The target is ATP synthase subunit delta, with this sequence: MSHALAKKYVNALVQGCNDNELEEVYQALMHLSQAYKVEKFNTIILSPNISKLDKETFVLSLLKTTDSKFVNFIKFLNSNDRLKYVPLIVKELAYQRALKSNTFEGTISTNFTMSEAQIKMLEDNFSKKFTAKIQLKNVLNAYPGIKVEIDDLGVEVSFSVERLKAQMSEHILKAI

Our starting binder is: MTDREQLEAALRKLPDHWRTMSDEDFNATIIEAFVLRLNLAPPNYSNDPFGIRLTPEVAERLRQ

The two are predicted to dock like this:
Amino acid sequence: MSHALAKKYVNALVQGCNDNELEEVYQALMHLSQAYKVEKFNTIILSPNISKLDKETFVLSLLKTTDSKFVNFIKFLNSNDRLKYVPLIVKELAYQRALKSNTFEGTISTNFTMSEAQIKMLEDNFSKKFTAKIQLKNVLNAYPGIKVEIDDLGVEVSFSVERLKAQMSEHILKAI
Amino acid sequence: MTDREQLEAALRKLPDHWRTMSDEDFNATIIEAFVLRLNLAPPNYSNDPFGIRLTPEVAERLRQ
């Protein structure tokens, strides 16, 4: 399990950067982490047949940033063969940033478009319930109902039309 | 009228009306029910259309 390793690298970043530097490094790492969603990118990063220098050049070529703290961090990870851990490092850093600001991001999965007012209503109710600033983004997918996920709080709240239909098929819905 | 009574009233109408409701009315109703159910937590994962999953740390905080 690489959770402890990710915390080690995040602690090193926090100690080695002032607030402005850390924000720039975070944004660059966030941007880089999106490349890990592409199968071809992961094939390159994990390949034993590609040199560390070639991996470094490849990763740095994907980003426009020239921030020296970010570049040095990438070189440090790569020298230890740990470029594969960037997504875990980003997740841990985002978590520590969320705790510091008491601000958490989440998603609302639906198969219909929610209005801005409806999204705001959910944000306000979750913020009140969890005593935090919660920002939600509606994600249109095939979810039959409403599912709110706030990963850094470890919160999932859902309403399932399939579960409702199952209850109606078996007996009258009176349990709530 | 309490939040629980409002949630129960809203949910009782769904079995009778959901097949004939417009999509807009149905979606607004499930959003309202979702908010009412959220306000009633603590978590209960059995025998209702709502799923609530919390980490142990968050669940303990909400019990206080």
């Amino acid at each position: 399990m690489s959770h402890a390793l990710a915390k080690k690298y995040v602690n090193a970043l926090v100690q080695g950067c002032n607030d402005n530097e850390l924000e720039e490094v975070y944004q660059a790492l966030m941007h880089l982490s999106q490349a890990y969603k592409v199968e071809k990118f992961n094939t390159i990063i994990l390949s034993p047949n590609i040199s560390k220098l070639d991996k470094e050049t490849f990763v740095l070529s994907l980003l426009k940033t020239t921030d020296s703290k970010f570049v040095n961090f990438i070189k440090f990870l790569n020298s230890n063969d740990r470029l594969k851990y960037v997504p875990l490092i980003v997740k841990e850093l985002a978590y520590q940033r969320a705790l510091k600001s008491n601000t958490f991001e989440g998603t609302i999965s639906t198969n219909f478009t929610m209005s801005e007012a409806q999204i705001k209503m959910l944000e306000d109710n979750f913020s009140k319930k969890f005593t935090a600033k919660i920002q939600l983004k509606n994600v249109l997918n095939a979810y039959p109902g409403i599912k709110v996920e706030i990963d850094d709080l470890g919160v999932e709240v859902s309403f399932s039309v399939e579960r409702l239909k199952a209850q109606m098929s078996e007996h009258i819905l009176k349990a709530i | 009228m309490t939040d629980r009574e409002q949630l129960e009233a809203a949910l009782r109408k769904l079995p009778d009306h959901w097949r004939t409701m417009s999509d807009e009315d149905f979606n607004a109703t499930i959003i309202e029910a979702f908010v009412l159910r959220l306000n009633l937590a603590p978590p209960n994962y059995s025998n209702d259309p709502f799923g609530i999953r919390l980490t142990p740390e968050v669940a303990e905080r909400l019990r206080q």

Nothing here comes from a binding measurement; every structure and every effect is a prediction.

We begin with V58Q in the binder's third helix, where valine rests against target F130. With V58Q, the binder is predicted to hold the target about as tightly as the parent, our best design so far. Glutamine reaches target L153 and V155 instead, perhaps an even trade. After a tie or a loss, we keep the parent.

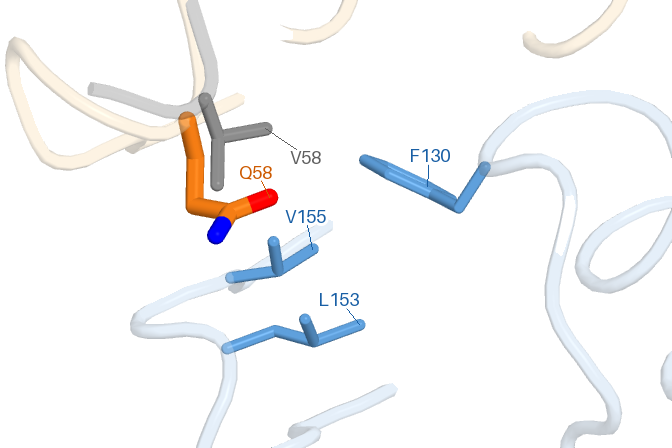
Here is V58Q, with the old side chain in gray, the new one in orange, and target F130, L153 and V155 in blue. These views use one predicted model apiece and draw its polar contacts as dashes; the text follows the consensus of the predictions, so the two can differ.

Next is R53Y, in the binder's strand, where arginine lies against target E156 and pairs with it backbone to backbone. Looking at R53Y, the predicted binding verdict is neutral. Tyrosine loses the packing but keeps the hydrogen bond, which suggests the backbone matters most here.

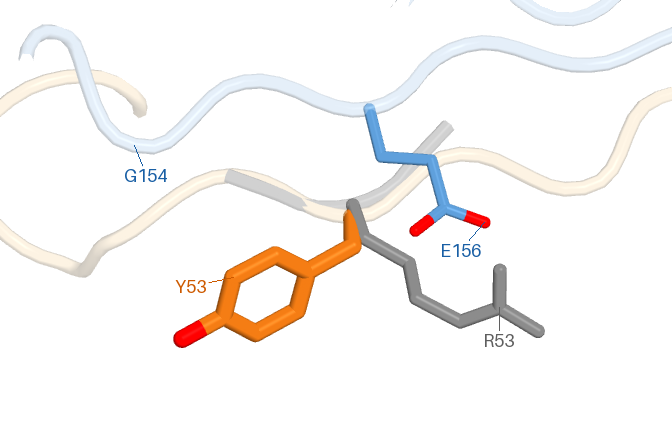
R53Y is shown with target G154 and E156.

E8S shortens a glutamate in the binder's first helix that only grazes target I176. The mutant's computed binding is on par with the parent's. Serine finds no lasting contact, and binder L11 leaves target I176, so this edge probably contributes little.

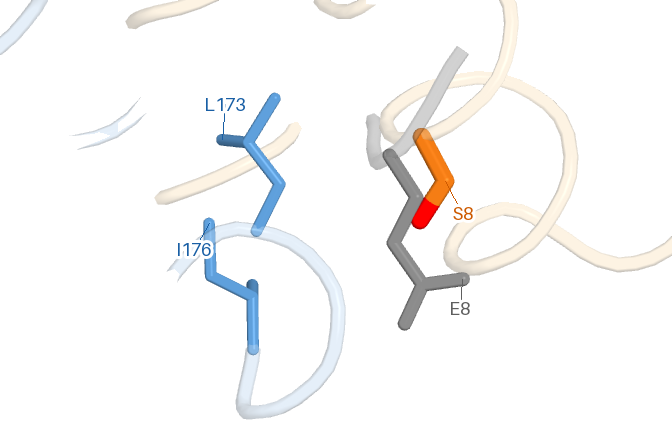
E8S appears with target L173 and I176.

T55Y sits in the loop after the binder's strand, where threonine touches target G154 and shares a backbone hydrogen bond with it. The predicted outcome for engagement of the target is essentially no change. Tyrosine keeps both interactions and adds packing against target L153, apparently to little benefit.

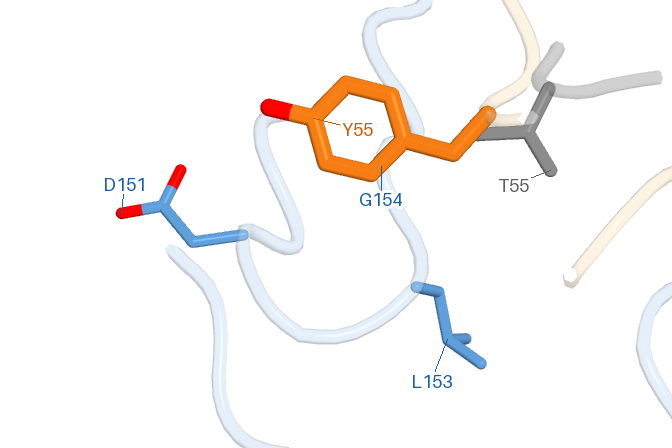
We see T55Y with target D151, L153 and G154.

Now take N27F, in the binder's second helix, where asparagine lies against target F112. With N27F, the binder is predicted to bind less tightly. You might expect two aromatic rings to pair well, but the mutant cannot be placed reliably on the target, so we have no contacts to explain the loss.

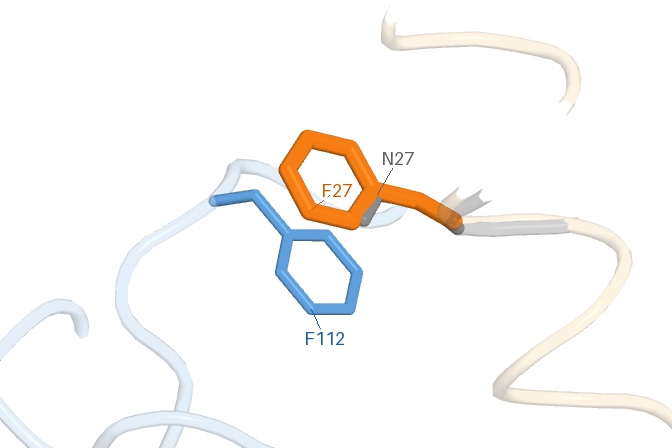
This view shows N27F and target F112.

Farther along that helix, N39Y replaces an asparagine that just brushes target N125 and K129. For N39Y, the computed binding verdict is unfavorable. The modelled complex is again uncertain. A bulky, rigid ring may fit this polar spot poorly, though that is a guess.

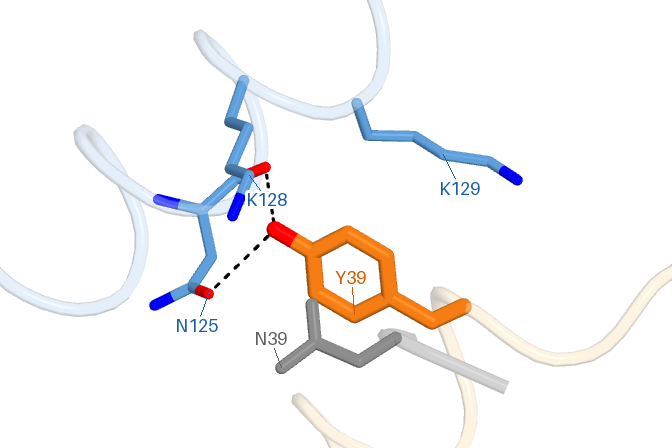
N39Y is drawn with target N125, K128 and K129.

T55D returns us to the binder threonine that touches and hydrogen-bonds to target G154. Predicted binding comes out level with the parent. Aspartate makes backbone hydrogen bonds with target L153 and G154. Since threonine, tyrosine and aspartate all serve, this position probably works through its main chain.

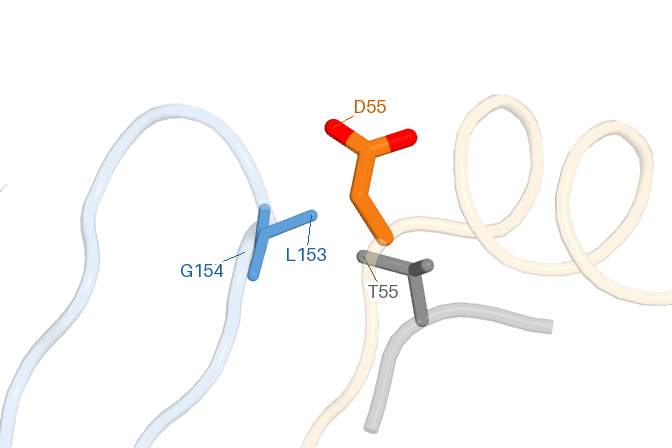
Here is T55D with target L153 and G154.

Back in the binder's strand, I52M changes an isoleucine that packs against target V157. The predicted outcome for engagement is an improvement, and this becomes the parent. Methionine still meets V157, now joined by binder L38 and F50, while the backbone of binder D48 gains a hydrogen bond to target R163. A flexible, unbranched side chain may let its neighbors settle more closely around V157.

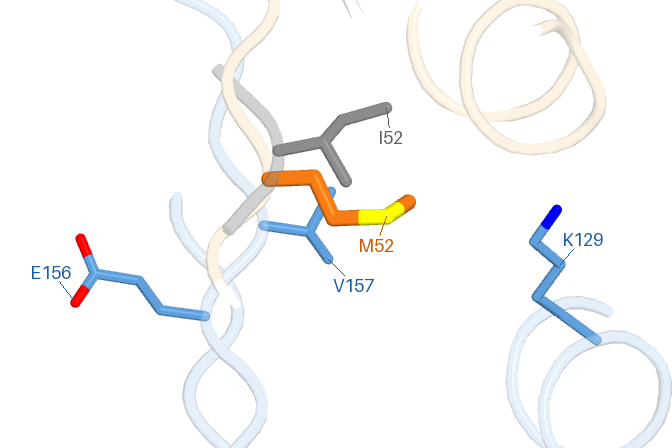
I52M appears with target K129, E156 and V157.

On this parent we try N27M, at the binder asparagine that leans on target F112. With N27M, the binder is expected to bind far less tightly. No trustworthy arrangement of the complex emerges, so contacts cannot tell us why.

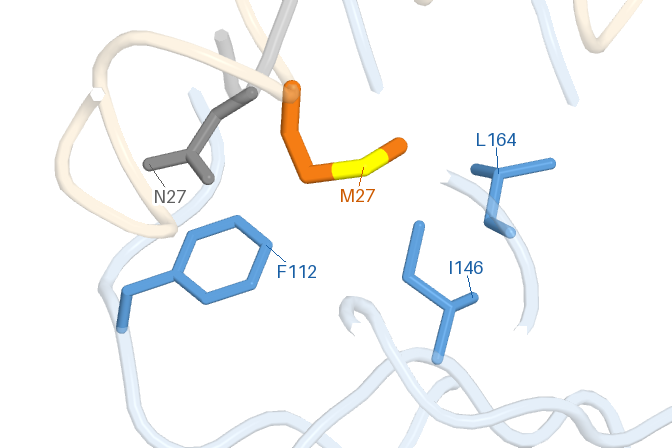
N27M is shown with target F112, I146 and L164.

D48G removes the side chain from a binder loop residue whose backbone bonds to target R163. Looking at D48G, the predicted binding verdict is favorable, so we carry it forward with I52M. Glycine keeps that bond, and the backbone of binder A41 regains one to target K129. Glycine may let the loop bend more comfortably, or shedding the charge may help; this step cannot separate the two.

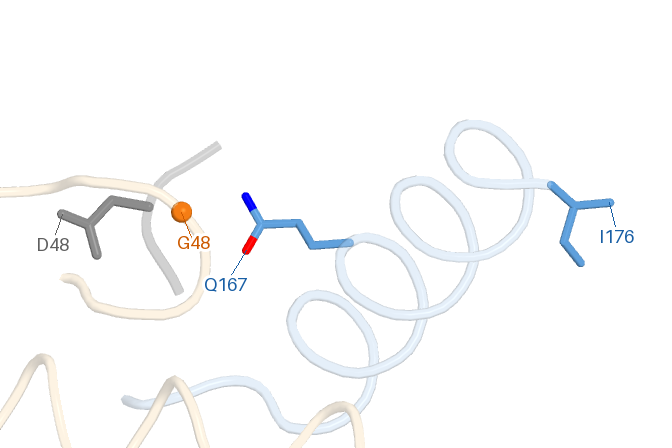
We see D48G with target Q167 and I176.

F50Y adds a hydroxyl to a ring on the binder's strand that covers target V157 and F159. In the prediction, this mutant binds on par with the parent. Tyrosine covers the same residues, so the ring is probably what counts. The binder's first helix also picks up contacts with target L173 and I176, without evident gain.

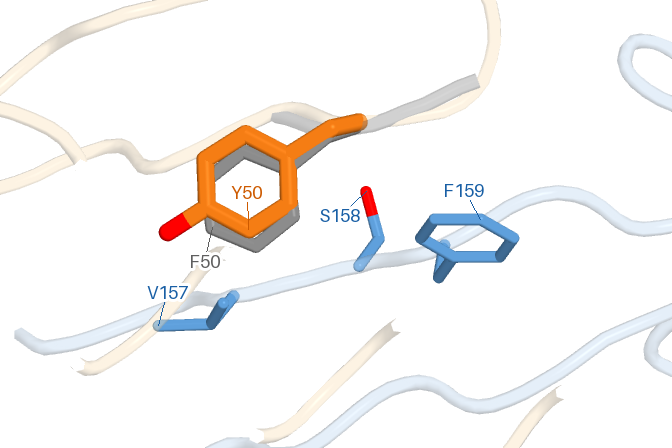
This view shows F50Y with target V157, S158 and F159.

L38I takes us to the binder's second helix, where leucine nestles among target N125, F126 and V157, its backbone bonded to target K129. The computed outcome for engagement is a loss. Isoleucine keeps all but the N125 contact, while binder A33 leaves target F159, and new contacts with target A175 and I176 do not compensate. Branching next to the backbone probably suits this helical site less well.

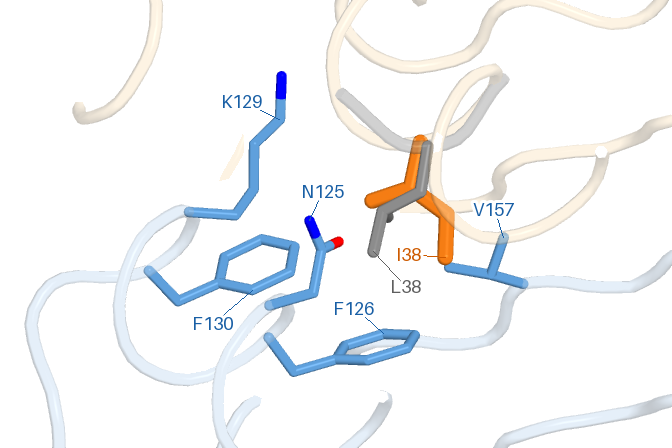
L38I is drawn with target N125, F126, K129, F130 and V157.

One turn earlier, F34Y alters a binder ring surrounded by target L122, F126, I146, V148, V157, S158 and F159. With F34Y, the binder is predicted to bind about as tightly as before. Tyrosine keeps these neighbors and hydrogen-bonds to the backbone of V157. That bond may only repay the cost of burying a hydroxyl in a greasy pocket.

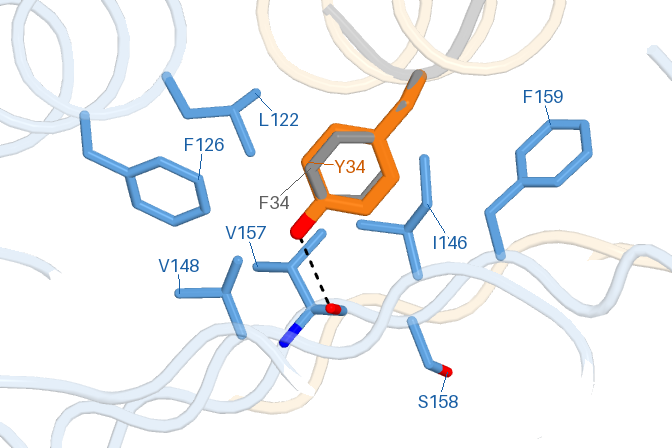
Here is F34Y among target residues including L122, F126, V157 and F159.

We revisit N27M, now on the parent carrying D48G, where the binder's asparagine still touches target F112. This time the predicted binding verdict is neutral. Methionine reaches target F112 and V161, while binder I30 loses target I146, possibly cancelling the gain. Only D48G separates this mutant from the earlier one, so the effect seems to depend on the background, although that earlier complex is uncertain. Asparagine stays.

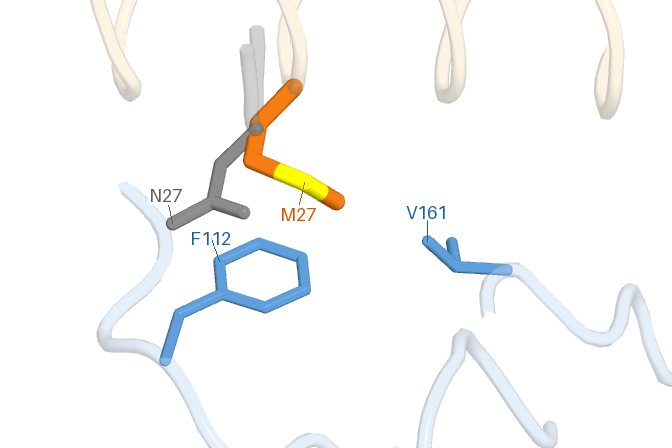
N27M appears with target F112 and V161.

N39R changes the binder asparagine that, in the current parent, hydrogen-bonds to target N125. Predicted binding is tighter than the parent's, and we keep the mutation. Arginine preserves the bond, and neighboring binder L38 now packs against target K129. A long, flexible, polar side chain may reach N125 while leaving the helix room to settle, as tyrosine perhaps cannot in the starting design.

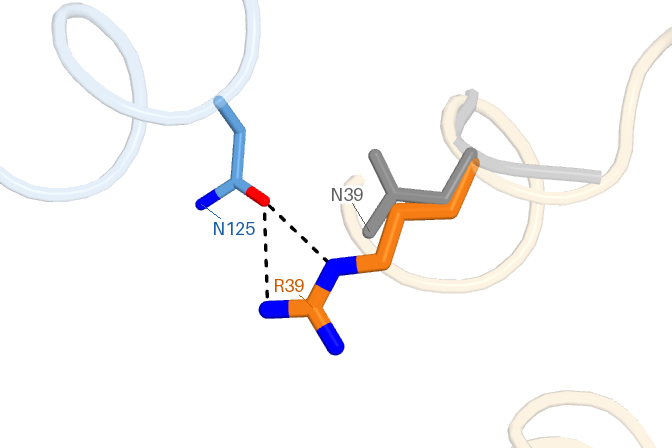
N39R is shown with target N125.

In the binder loop just beyond, A41D replaces an alanine whose backbone bonds to target K129. The predicted outcome for engagement is a large loss. An acid near a lysine sounds attractive, yet aspartate hardly reaches K129 and the bond disappears. Among other shifts, binder I30 loses target V161 and binder F34 loses target F159, suggesting that a disturbed loop unsettles the core.

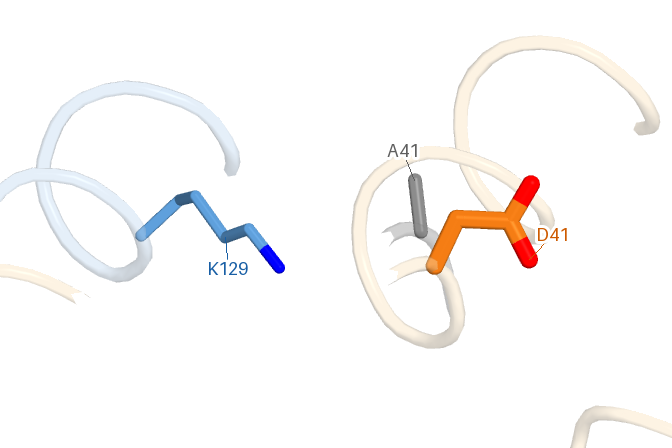
We see A41D with target K129.

R37L swaps an arginine in the binder's second helix that has no stable contact with the target. With R37L, modelled binding is about as tight as the parent's. Leucine does meet target F159, but other binder residues already cover that ring, so there may be little left to gain.

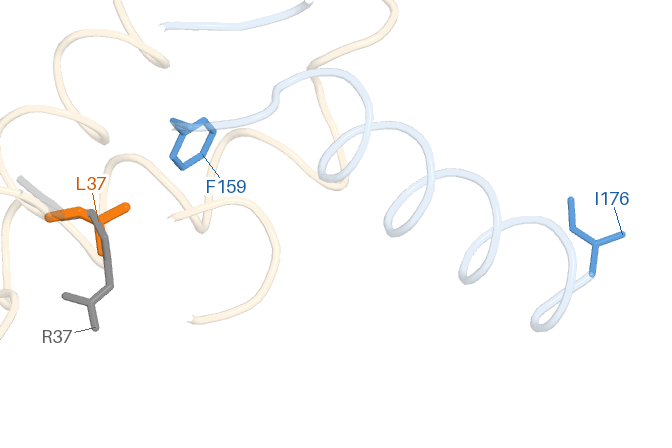
This view shows R37L with target F159 and I176.

N47L changes a binder loop asparagine with no consistent partner on the target. Looking at N47L, the computed binding verdict is neutral. Leucine finds no partner either, presumably because the position lies outside the main interface.

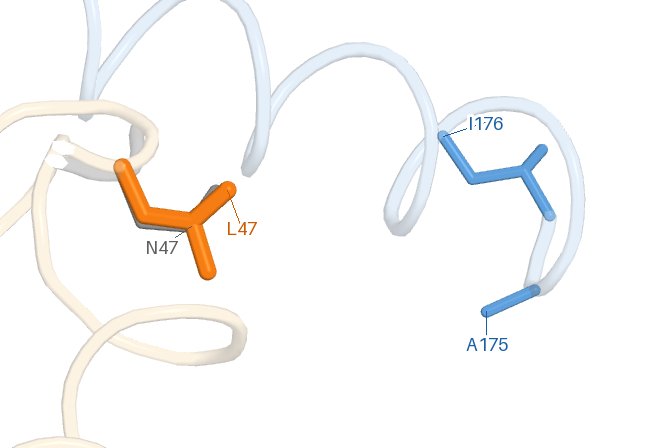
N47L is drawn with target A175 and I176.

N47K puts a positive charge in place of that same unengaged asparagine. Expected binding is on par with the parent. Lysine only skims target A175, which fits a position largely indifferent to side-chain chemistry.

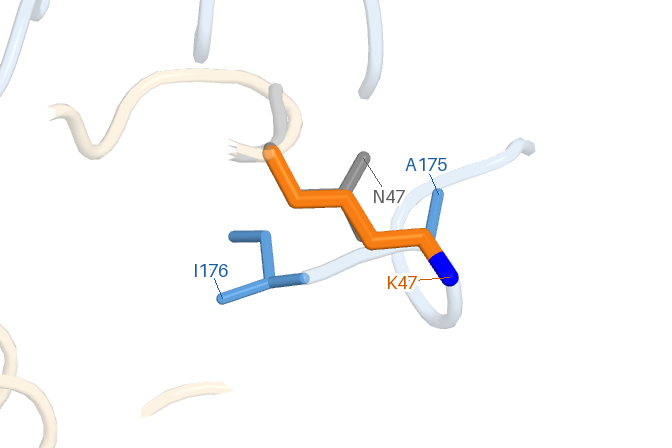
Here is N47K with target A175 and I176.

The best design overall carries I52M, D48G and N39R. It is predicted to bind far better than the start, with a confidently modelled interface, and its sequence is: MTDREQLEAALRKLPDHWRTMSDEDFNATIIEAFVLRLRLAPPNYSNGPFGMRLTPEVAERLRQ

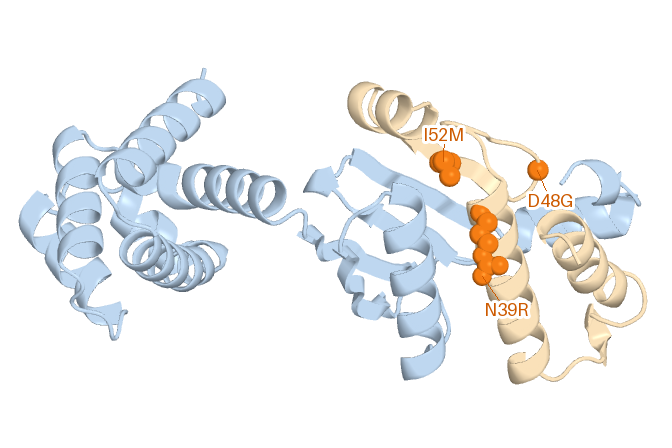
The whole final complex has the target in pale blue, the binder in pale orange, and the side chains that differ from the start as orange spheres.

So what does this target want? The predictions favor a hydrophobic helix face, with binder I30, I31, F34, V35 and L38 covering the target's nonpolar surface. They support an aromatic ring at 34, in the pocket around target F126 and V157, and prefer leucine to isoleucine at 38. Beside that face, at binder 39, they favor arginine bonded to target N125.

They also favor a binder strand and adjoining loop whose backbone, at 51, 53 and 55, pairs with target S158, E156 and G154. The side chains at binder 53 and 55 can vary, while target V157 is well served by an aromatic ring at binder 50 and a flexible methionine at 52. In the binder's loop, small residues do best at 41 and 48: alanine and glycine, respectively.

The predictions argue against aspartate at binder 41 and tyrosine at 39, and for caution with large hydrophobic residues at 27, which at best tie with asparagine. The substitutions tried at binder 8, 37, 47 and 58 leave predicted binding about where it is, so an added contact alone is no reason to expect a tighter binder.